# Side-chain edits in a minibinder against a bacterial ASCH domain-containing protein

The starting design is an 86-residue, three-helix minibinder modelled against a bacterial ASCH domain-containing protein. Its first helix lies across the target's strands and neighbouring loops. The structures and binding effects described here, however plausible, are computed rather than measured.

Target sequence: MPTAFEAIDRWIDEARAKLENGGLQKGDLDQLHQIISANRKGTRQRLLYLHASTPGIRSQVIGMALHEPVEGSVTEIVVEEQEWPYNTVHDAILDGWQVIHFPDQRTEFDDREIDILGYEFILQKLEVYDG

Starting binder sequence: SNPKNVYARLRFAVSKLLADGQDPNVNKELLIEKLEVILDQLFAFIEMIEELAENGEISERDYERFYRLAMRQIRIVENEIRRLRQ

Structure prediction before any mutation:
């Protein structure tokens, strides 16, 4: 069975040939619509929580957690700093993450004594889930 | 071995796992498992700062502050595990 993308590519190749002889018809577009509709999946947000040392997007990341949009999931904490794929929020943006929450410049931290936790950014990737 | 960074990672993990615990549909067995790992790491963190203080790599004041912070998180994690098991 071809993937949705293979079926669309095949449809395009056939449509190009039909355009050369004036044979592309309304029913060909209906066929494309059926291919797309049969393979349509909802998008879901993958969420990436990044804590940075300052509220700037270029400051060093000091905490990273990943949420997968699956029922019953538990947030995946990346504890080992050397395994982090991003050193800054900017690096995550370059890798296709979209920031949906910027930290408050005057945020309070987890204890009155020090500003240990840094500034929280929340980023998303919209991904197709098959199921 | 930077105690600020290690504590920050553990504290961050606690906050995210506590938030997961507010979801009535969460996989409780998996959440408890992850909380238990974090709990072990919090105890290991205390051992680490004790060694750093004995070696003079952190001040006694910094040791006492991180100890208090870590013990607070240990209590929070232990309470959450207990709640989830009820």
């Amino acid at each position: 069975m071809p993937t949705a993308f293979e079926a669309i590519d095949r449809w395009i190749d056939e449509a190009r040939a039909k355009l050369e002889n004036g044979g592309l018809q309304k029913g060909d577009l209906d066929q494309l619509h059926q291919i797309i509709s049969a393979n349509r999946k909802g998008t879901r947000q993958r969420l990436l929580y990044l804590h940075a040392s300052t509220p700037g997007i270029r400051s060093q990341v000091i905490g990273m957690a990943l949420h997968e949009p699956v029922e019953g999931s538990v947030t995946e904490i990346v504890v080992e700093e050397q395994e982090w794929p991003y050193n800054t929020v900017h690096d995550a943006i370059l890798d296709g993450w979209q920031v949906i929450h910027f930290p408050d410049q005057r945020t309070e931290f987890d204890d009155r004594e020090i500003d240990i936790l840094g500034y929280e950014f929340i980023l998303q990737k919209l991904e197709v889930y098959d199921g | 071995s930077n105690p600020k960074n290690v504590y920050a990672r553990l504290r961050f993990a606690v906050s995210k796992l506590l938030a997961d615990g507010q979801d009535p549909n969460v996989n409780k067995e998996l959440l408890i498992e992850k909380l238990e790992v974090i709990l072990d790491q919090l105890f290991a963190f205390i051992e680490m700062i004790e060694e750093l203080a004995e070696n003079g790599e952190i001040s006694e004041r910094d040791y006492e502050r991180f100890y208090r912070l870590a013990m607070r998180q240990i209590r929070i994690v232990e309470n959450e595990i207990r709640r989830l098991r009820q």

On binder helix 1, F12 rests on target Y49, H51, G63, M64 and A65. Binder R9 and K16 flank it, forming salt bridges with target E81 and E120 respectively. The beginning of the helix meets target I116 and L117, while binder L30, L31 and K34 on helix 2 gather around target V74. Each candidate is made from, and compared with, the best design so far, called the template.

## Helix 1 and the neighbouring face of helix 2

The candidate with N5Y and R11K is a stronger predicted hit than the starting template. Binder N5 has no stable partner, whereas the larger tyrosine reaches target I62 and I116. Binder K11 keeps the arginine's contact with target L117 and adds a salt bridge to D115. Either the nonpolar contact or the charge pair could account for the gain, and both edits carry forward.

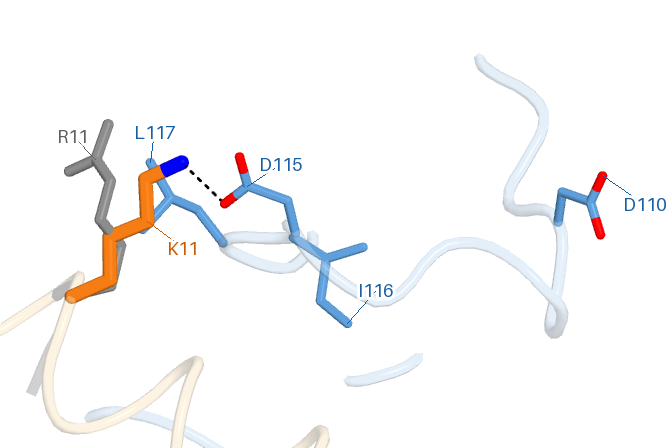
R11K beside target D110, D115, I116 and L117, with the old side chain gray, the new one orange and target residues blue. Dashes in these pictures mark polar contacts in a single prediction; a bond that most other predictions lack is treated as absent in the text.

Against the template, Q41Y is predicted to make a better binder. Binder Q41 touches target V79 and hydrogen-bonds to E80. Tyrosine does both and also lies against E80, so its ring probably adds buried surface without sacrificing the polar contact. The edit stays.

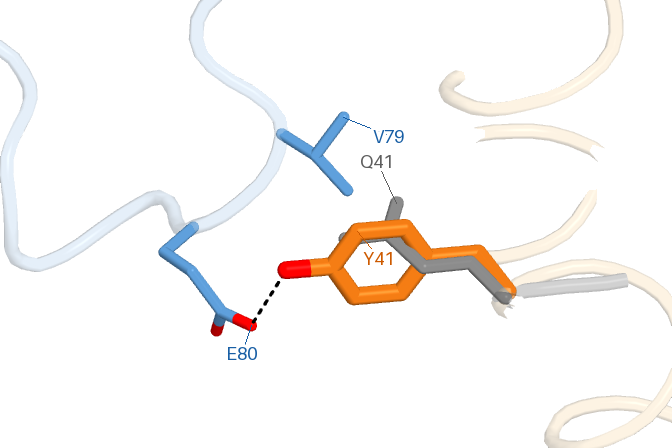
Q41Y with target V79 and E80.

The candidate carrying K11H, F12S, A13L and R72A outperforms the template in predicted binding. Binder H11 loses the salt bridge to target D115, and S12 retains only target H51 from the phenylalanine's broad footprint. Binder L13, however, spans target I77 and V79, where alanine reaches only I77. Binder position 72 has no lasting contact before or after. The leucine may outweigh the losses, but its effect is not isolated. All four edits enter the template.

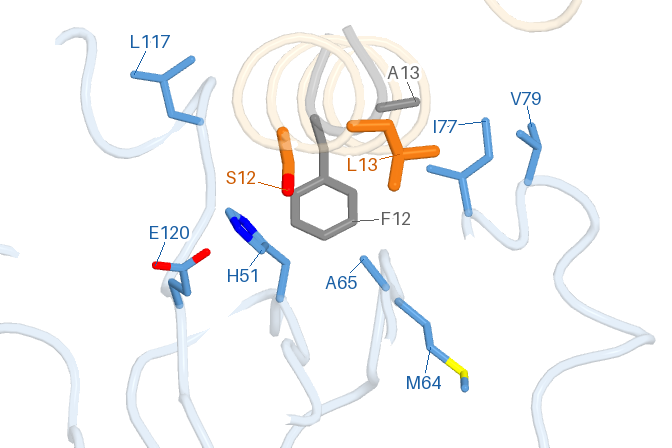
F12S and A13L among target H51, M64, A65, I77 and V79.

Applied together, L30I and K34M are predicted to be highly detrimental to binding. In the template, binder L30 and K34 both touch target V74, and K34 also reaches target I77. The candidate cannot be placed reliably on the target, so contacts cannot show whether altered branching or lost charge is responsible. Neither edit is kept.

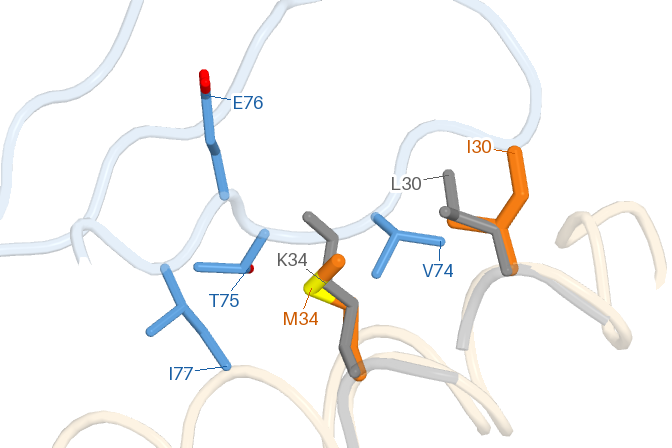
K34M and L30I along target V74 to I77.

R9W is classed as strongly affinity-reducing in the prediction. Binder R9 pairs with target E81, hydrogen-bonds to the I62 backbone and lies against G63, V79 and W84. Tryptophan settles instead on target H51, G63 and M64, and binder L13 loses target V79. A rigid, neutral ring seems a poor substitute for arginine's reach and charge, and R9 stays.

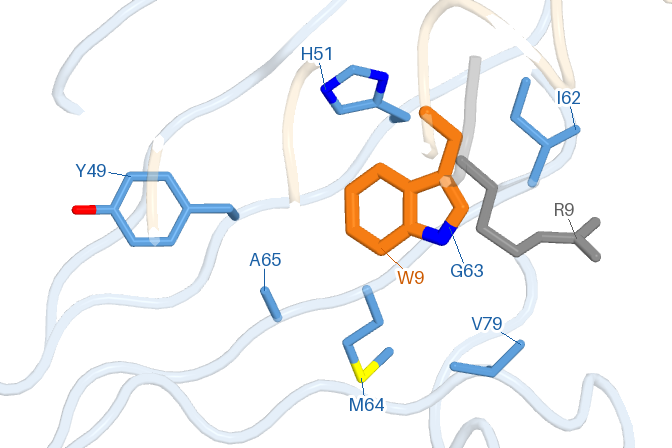
R9W near target H51, I62, G63, M64 and V79.

## The target's E71 to E80 loop and the adjoining strands

With N25L, the binder is predicted to hold the target about as tightly as the template does. Binder N25, in a loop, only grazes target E71 and G72, while leucine makes fuller contact with E71. A nonpolar group probably gains little against a charged residue at the edge of the site. The template is unchanged.

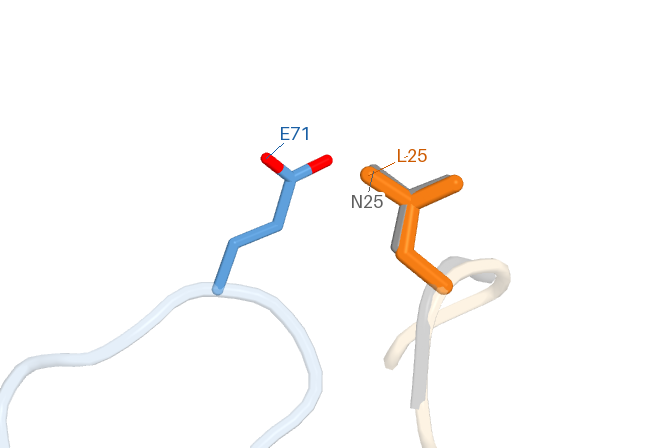
N25L beside target E71.

The candidate with Y5K, L13M, L17H and K34F is a far weaker predicted hit than the template. The edits disturb binder Y5 on target S53 and I62, along with three binder side chains that share target I77. No dependable bound arrangement emerges, leaving the cause unresolved, and the set is dropped.

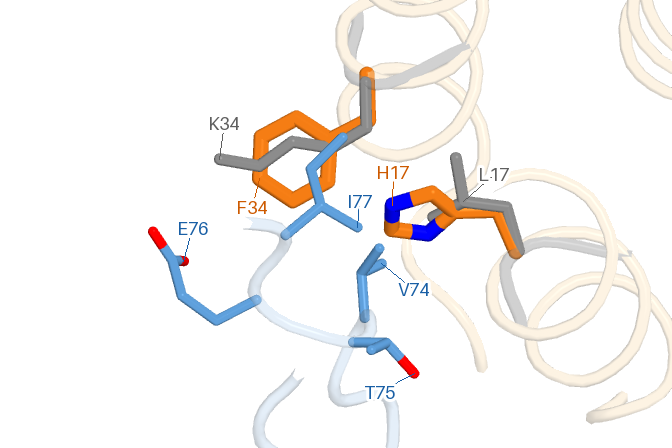
K34F and L17H near target V74 to I77, with the candidate laid onto the template's pose.

Against the template, L10F, K16Q, L31F and R65A are predicted to leave a much poorer binder. Glutamine cannot reproduce the salt bridge from binder K16 to target E120. The phenylalanines add bulk near target V79 and V74, and alanine removes the side chain that reaches target I116. Any of these could matter, since the candidate's placement is uncertain. None carries forward.

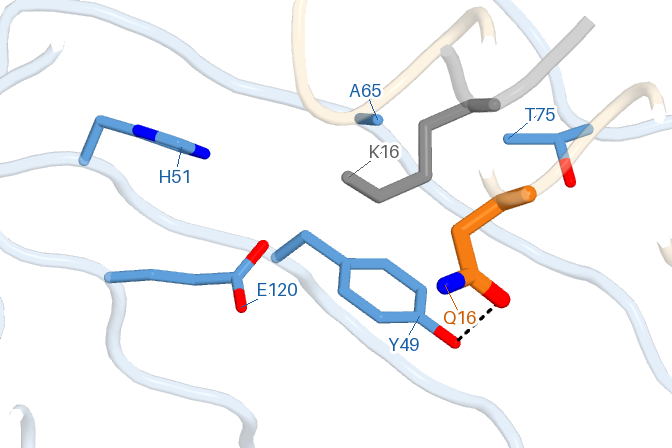
K16Q among target Y49, H51, A65, T75 and E120.

The binder carrying I38V underperforms the template in computed binding. Binder I38 lightly brushes target I77 and V79, and valine, one carbon shorter, brushes only I77. Even this marginal contact appears to help fill the space beside the loop, so isoleucine stays.

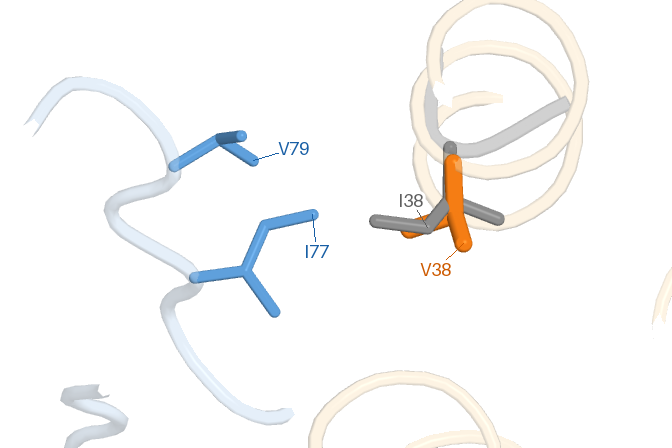
I38V with target I77 and V79.

Applied to the template, Y5T, A8G, N25S and N27S are predicted to harm binding severely. Beforehand, binder Y5 meets target S53 and I62, binder A8 meets target L117, and binder N27 shares a backbone hydrogen bond with target G72. Smaller side chains offer less surface and glycine can loosen a helix, but there is no trustworthy complex to confirm either explanation. The edits are set aside.

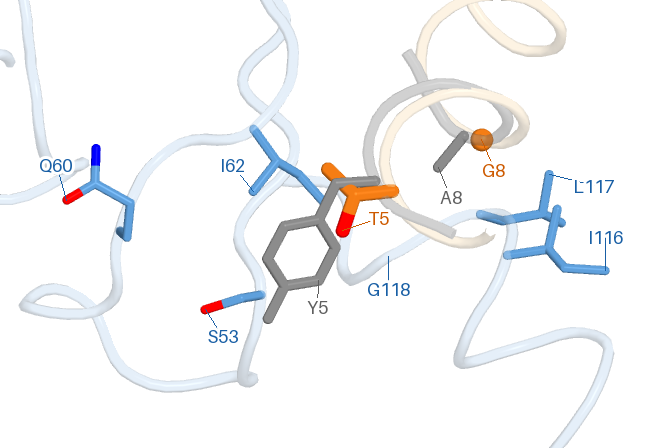
Y5T and A8G near target S53, I62, I116 and L117.

The combination of Y7M, K16W, K34D and L69V is classed as sharply reducing predicted affinity. Binder Y7 and, more faintly, L69 touch target I116 in the template. K16W removes the charged partner of target E120, and K34D puts an acid beside an already acidic target loop. Poorer charge matching is plausible, though the binding geometry is too uncertain to tell. The template stands.

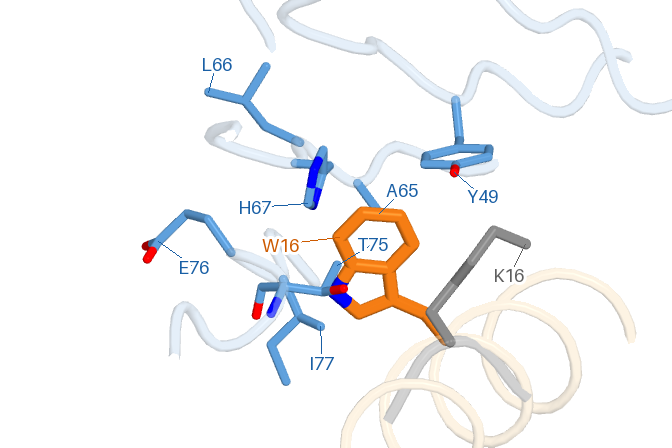
K16W near target Y49, A65, T75 and I77, with the candidate superimposed on the template's pose.

With L31I, K34H, Y41L and R65H, the binder is expected to bind far less tightly. Leucine cannot make the hydrogen bond from binder Y41 to target E80, and the other edits alter side chains resting on target V74, I77 and I116. The new contacts cannot be read with confidence, so no single edit takes the blame. All are discarded.

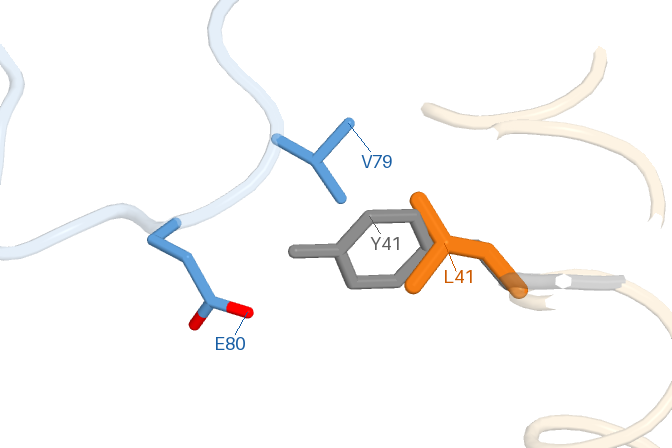
Y41L beside target V79 and E80, overlaid on the template's pose.

## The helix 1 face and its flanking contacts

The candidate with Y5T alone is a much weaker predicted hit than the template. Threonine still touches target I62 but no longer reaches S53, and binder K34 loses target I77. The tyrosine's span probably matters, and a beta-branched residue is also less suited to a helix. Binder Y5 is retained.

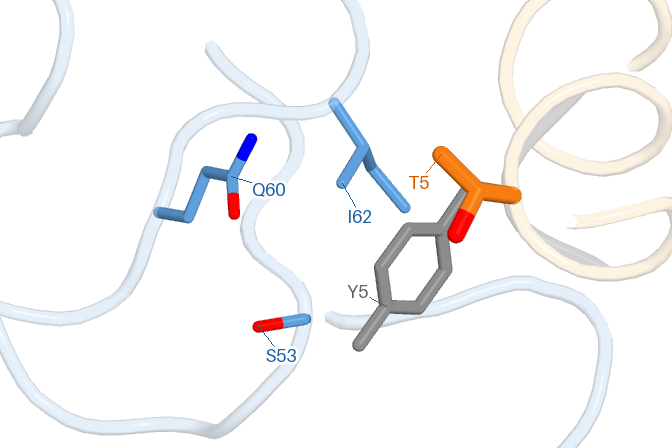
Y5T with target S53, Q60 and I62.

Against the template, L13V is predicted to give a far poorer binder. Binder L13 bridges target I77 and V79, whereas the valine candidate finds no well-defined position. Both residues are nonpolar, so the loss suggests a need for leucine's length or its better fit in a helix. Leucine stays.

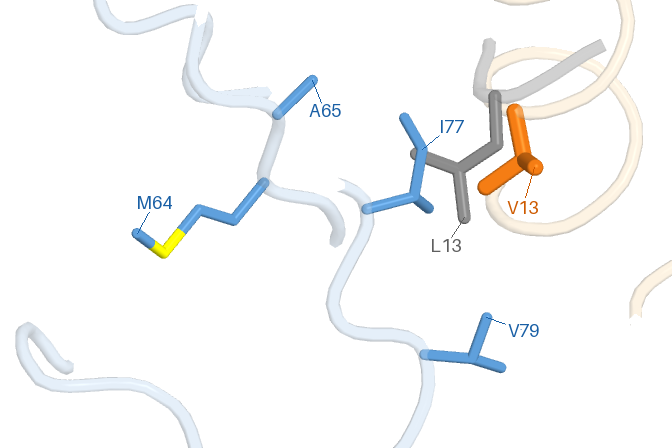
L13V among target M64, A65, I77 and V79.

The candidate carrying R9W, K16Q, D20F and K34I falls far short of the template in modelled binding. It removes the partners of target E81 and E120, as well as the binder D20 carboxylate that hydrogen-bonds to target T75. Its own contacts are unreliable. R9W is already very costly alone, so this says little about the other three edits, and none is adopted.

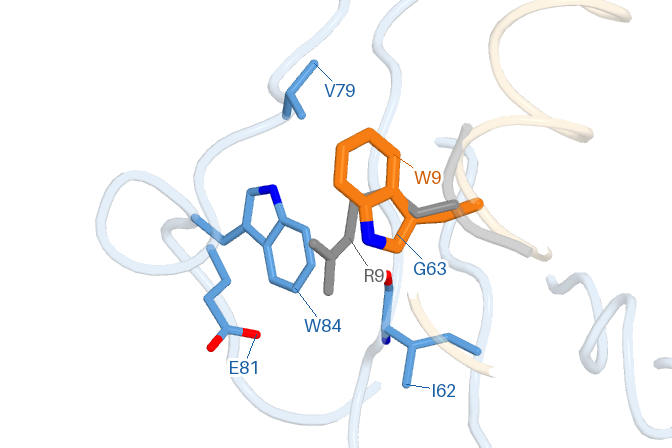
R9W near target I62, G63, V79, E81 and W84, with the candidate placed in the template's pose.

Applied as a pair, L13S and L31A are predicted to be very damaging to binding. Binder S13 keeps target I77 but loses V79, and binder A31 only skims target V74. Binder R9 and K34 also lose target G63 and I77 respectively. Thinner nonpolar cover over the loop is the likely cause, though each edit's share is unknown. Both leucines remain.

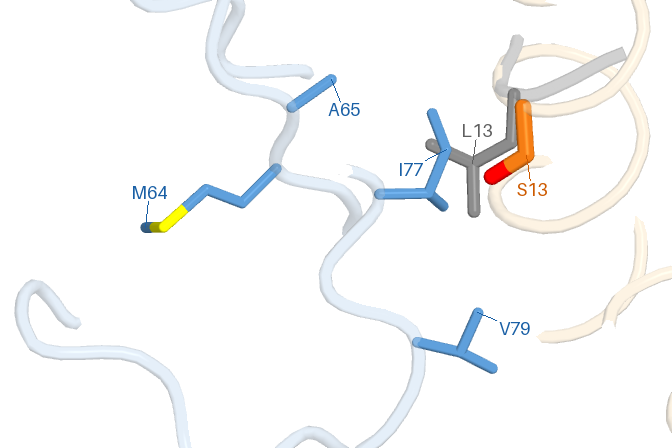
L13S near target M64, A65, I77 and V79.

The set R9Y, L30F, Y41I and R65K is computed to be strongly affinity-reducing. Like tryptophan, binder Y9 lies on target H51, G63 and M64, gaining a hydrogen bond to the M64 backbone but giving up the E81 salt bridge. Binder F30 scarcely reaches target V74, binder I41 loses target E80, and binder K65 leaves target I116. The losses are too widespread to assign to one edit, and the template is kept.

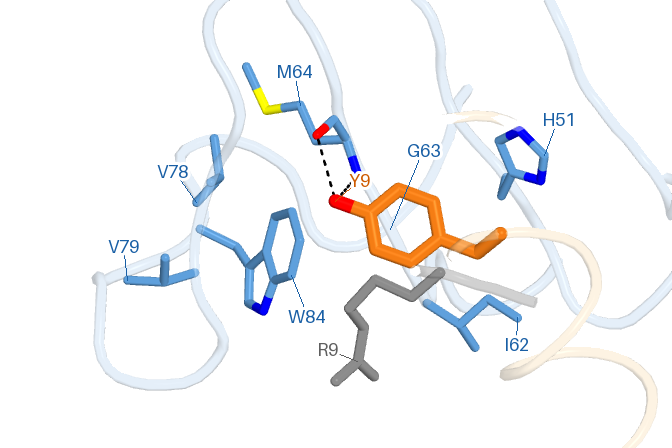
R9Y among target H51, I62, G63, M64, V79 and W84.

With H11K, S12F and A44E, the binder is predicted to bind more tightly than the template. Binder K11 again pairs with target D115, and binder F12 again covers target Y49, H51, G63, M64 and A65, where serine touches only H51. Binder K4 gains hydrogen bonds to the backbone of target D111 and E113, while binder position 44 has no consistent partner either way. The restored ring and salt bridge probably contribute, although neither is tested alone. All three edits carry forward.

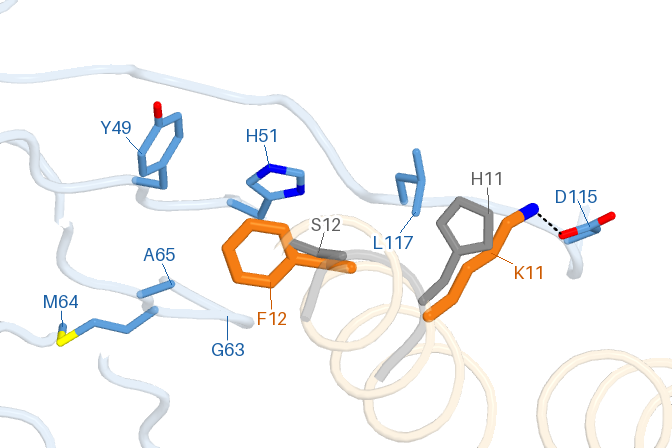
S12F and H11K with target Y49, H51, G63, M64, A65, D115 and L117.

The candidate with L17N, N25L and K34Y is a far weaker predicted hit than this template. Binder L17 and K34 touch target I77 and V74 respectively before the edits, and no reliable complex is obtained afterwards. N25L alone is roughly neutral on the previous template, which points tentatively to the polar N17 or the bulky Y34. The edits are dropped.

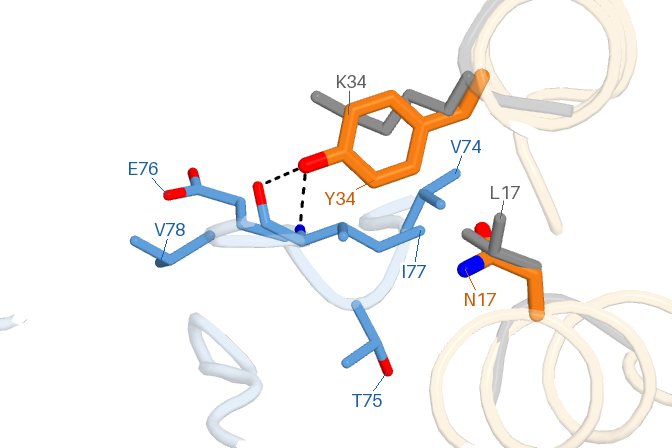
K34Y and L17N along target V74 to V78.

## The whole interface

The best design is the template produced by H11K, S12F and A44E. It differs from the start by N5Y, R11K, A13L, Q41Y, A44E and R72A. Its predicted binding is far better than the start's, and its interface is modelled with confidence.

Best binder sequence: SNPKYVYARLKFLVSKLLADGQDPNVNKELLIEKLEVILDYLFEFIEMIEELAENGEISERDYERFYRLAMAQIRIVENEIRRLRQ

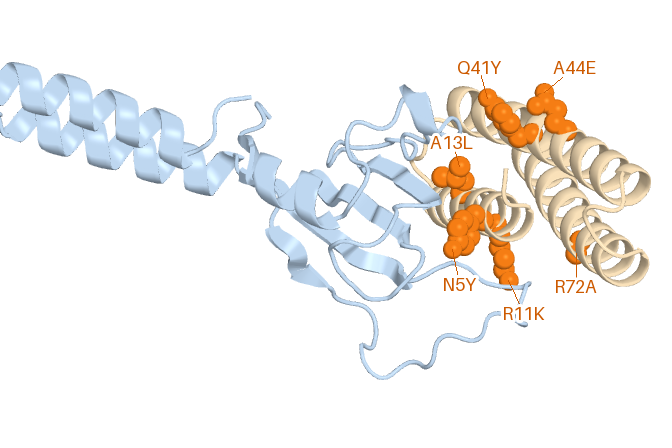
The whole final complex, with the target pale blue, the binder pale orange and side chains that differ from the start as orange spheres.

The predictions favor a helix 1 with substantial nonpolar side chains: tyrosine at binder position 5 for target S53 and I62, and leucine at 13 for target I77 and V79. Phenylalanine at binder position 12 covers the strands in the best design, although one improved candidate carries serine there. Positive charges surround these contacts, with binder R9, K11 and K16 meeting target E81, D115 and E120 respectively. Of the three, only R9 is supported by a single-edit comparison.

On binder helix 2, the predictions favor tyrosine at 41 against target V79 and E80, and isoleucine over valine at 38. Combined edits suggest, less firmly, keeping binder L17, L30, L31 and K34 around target V74 and I77, and binder D20 on target T75. Binder position 25 accepts asparagine or leucine about equally. The changes to avoid are shorter side chains at binder positions 5, 13 and 38, an aromatic ring in place of R9 and, more tentatively, reshaping the cluster around target V74.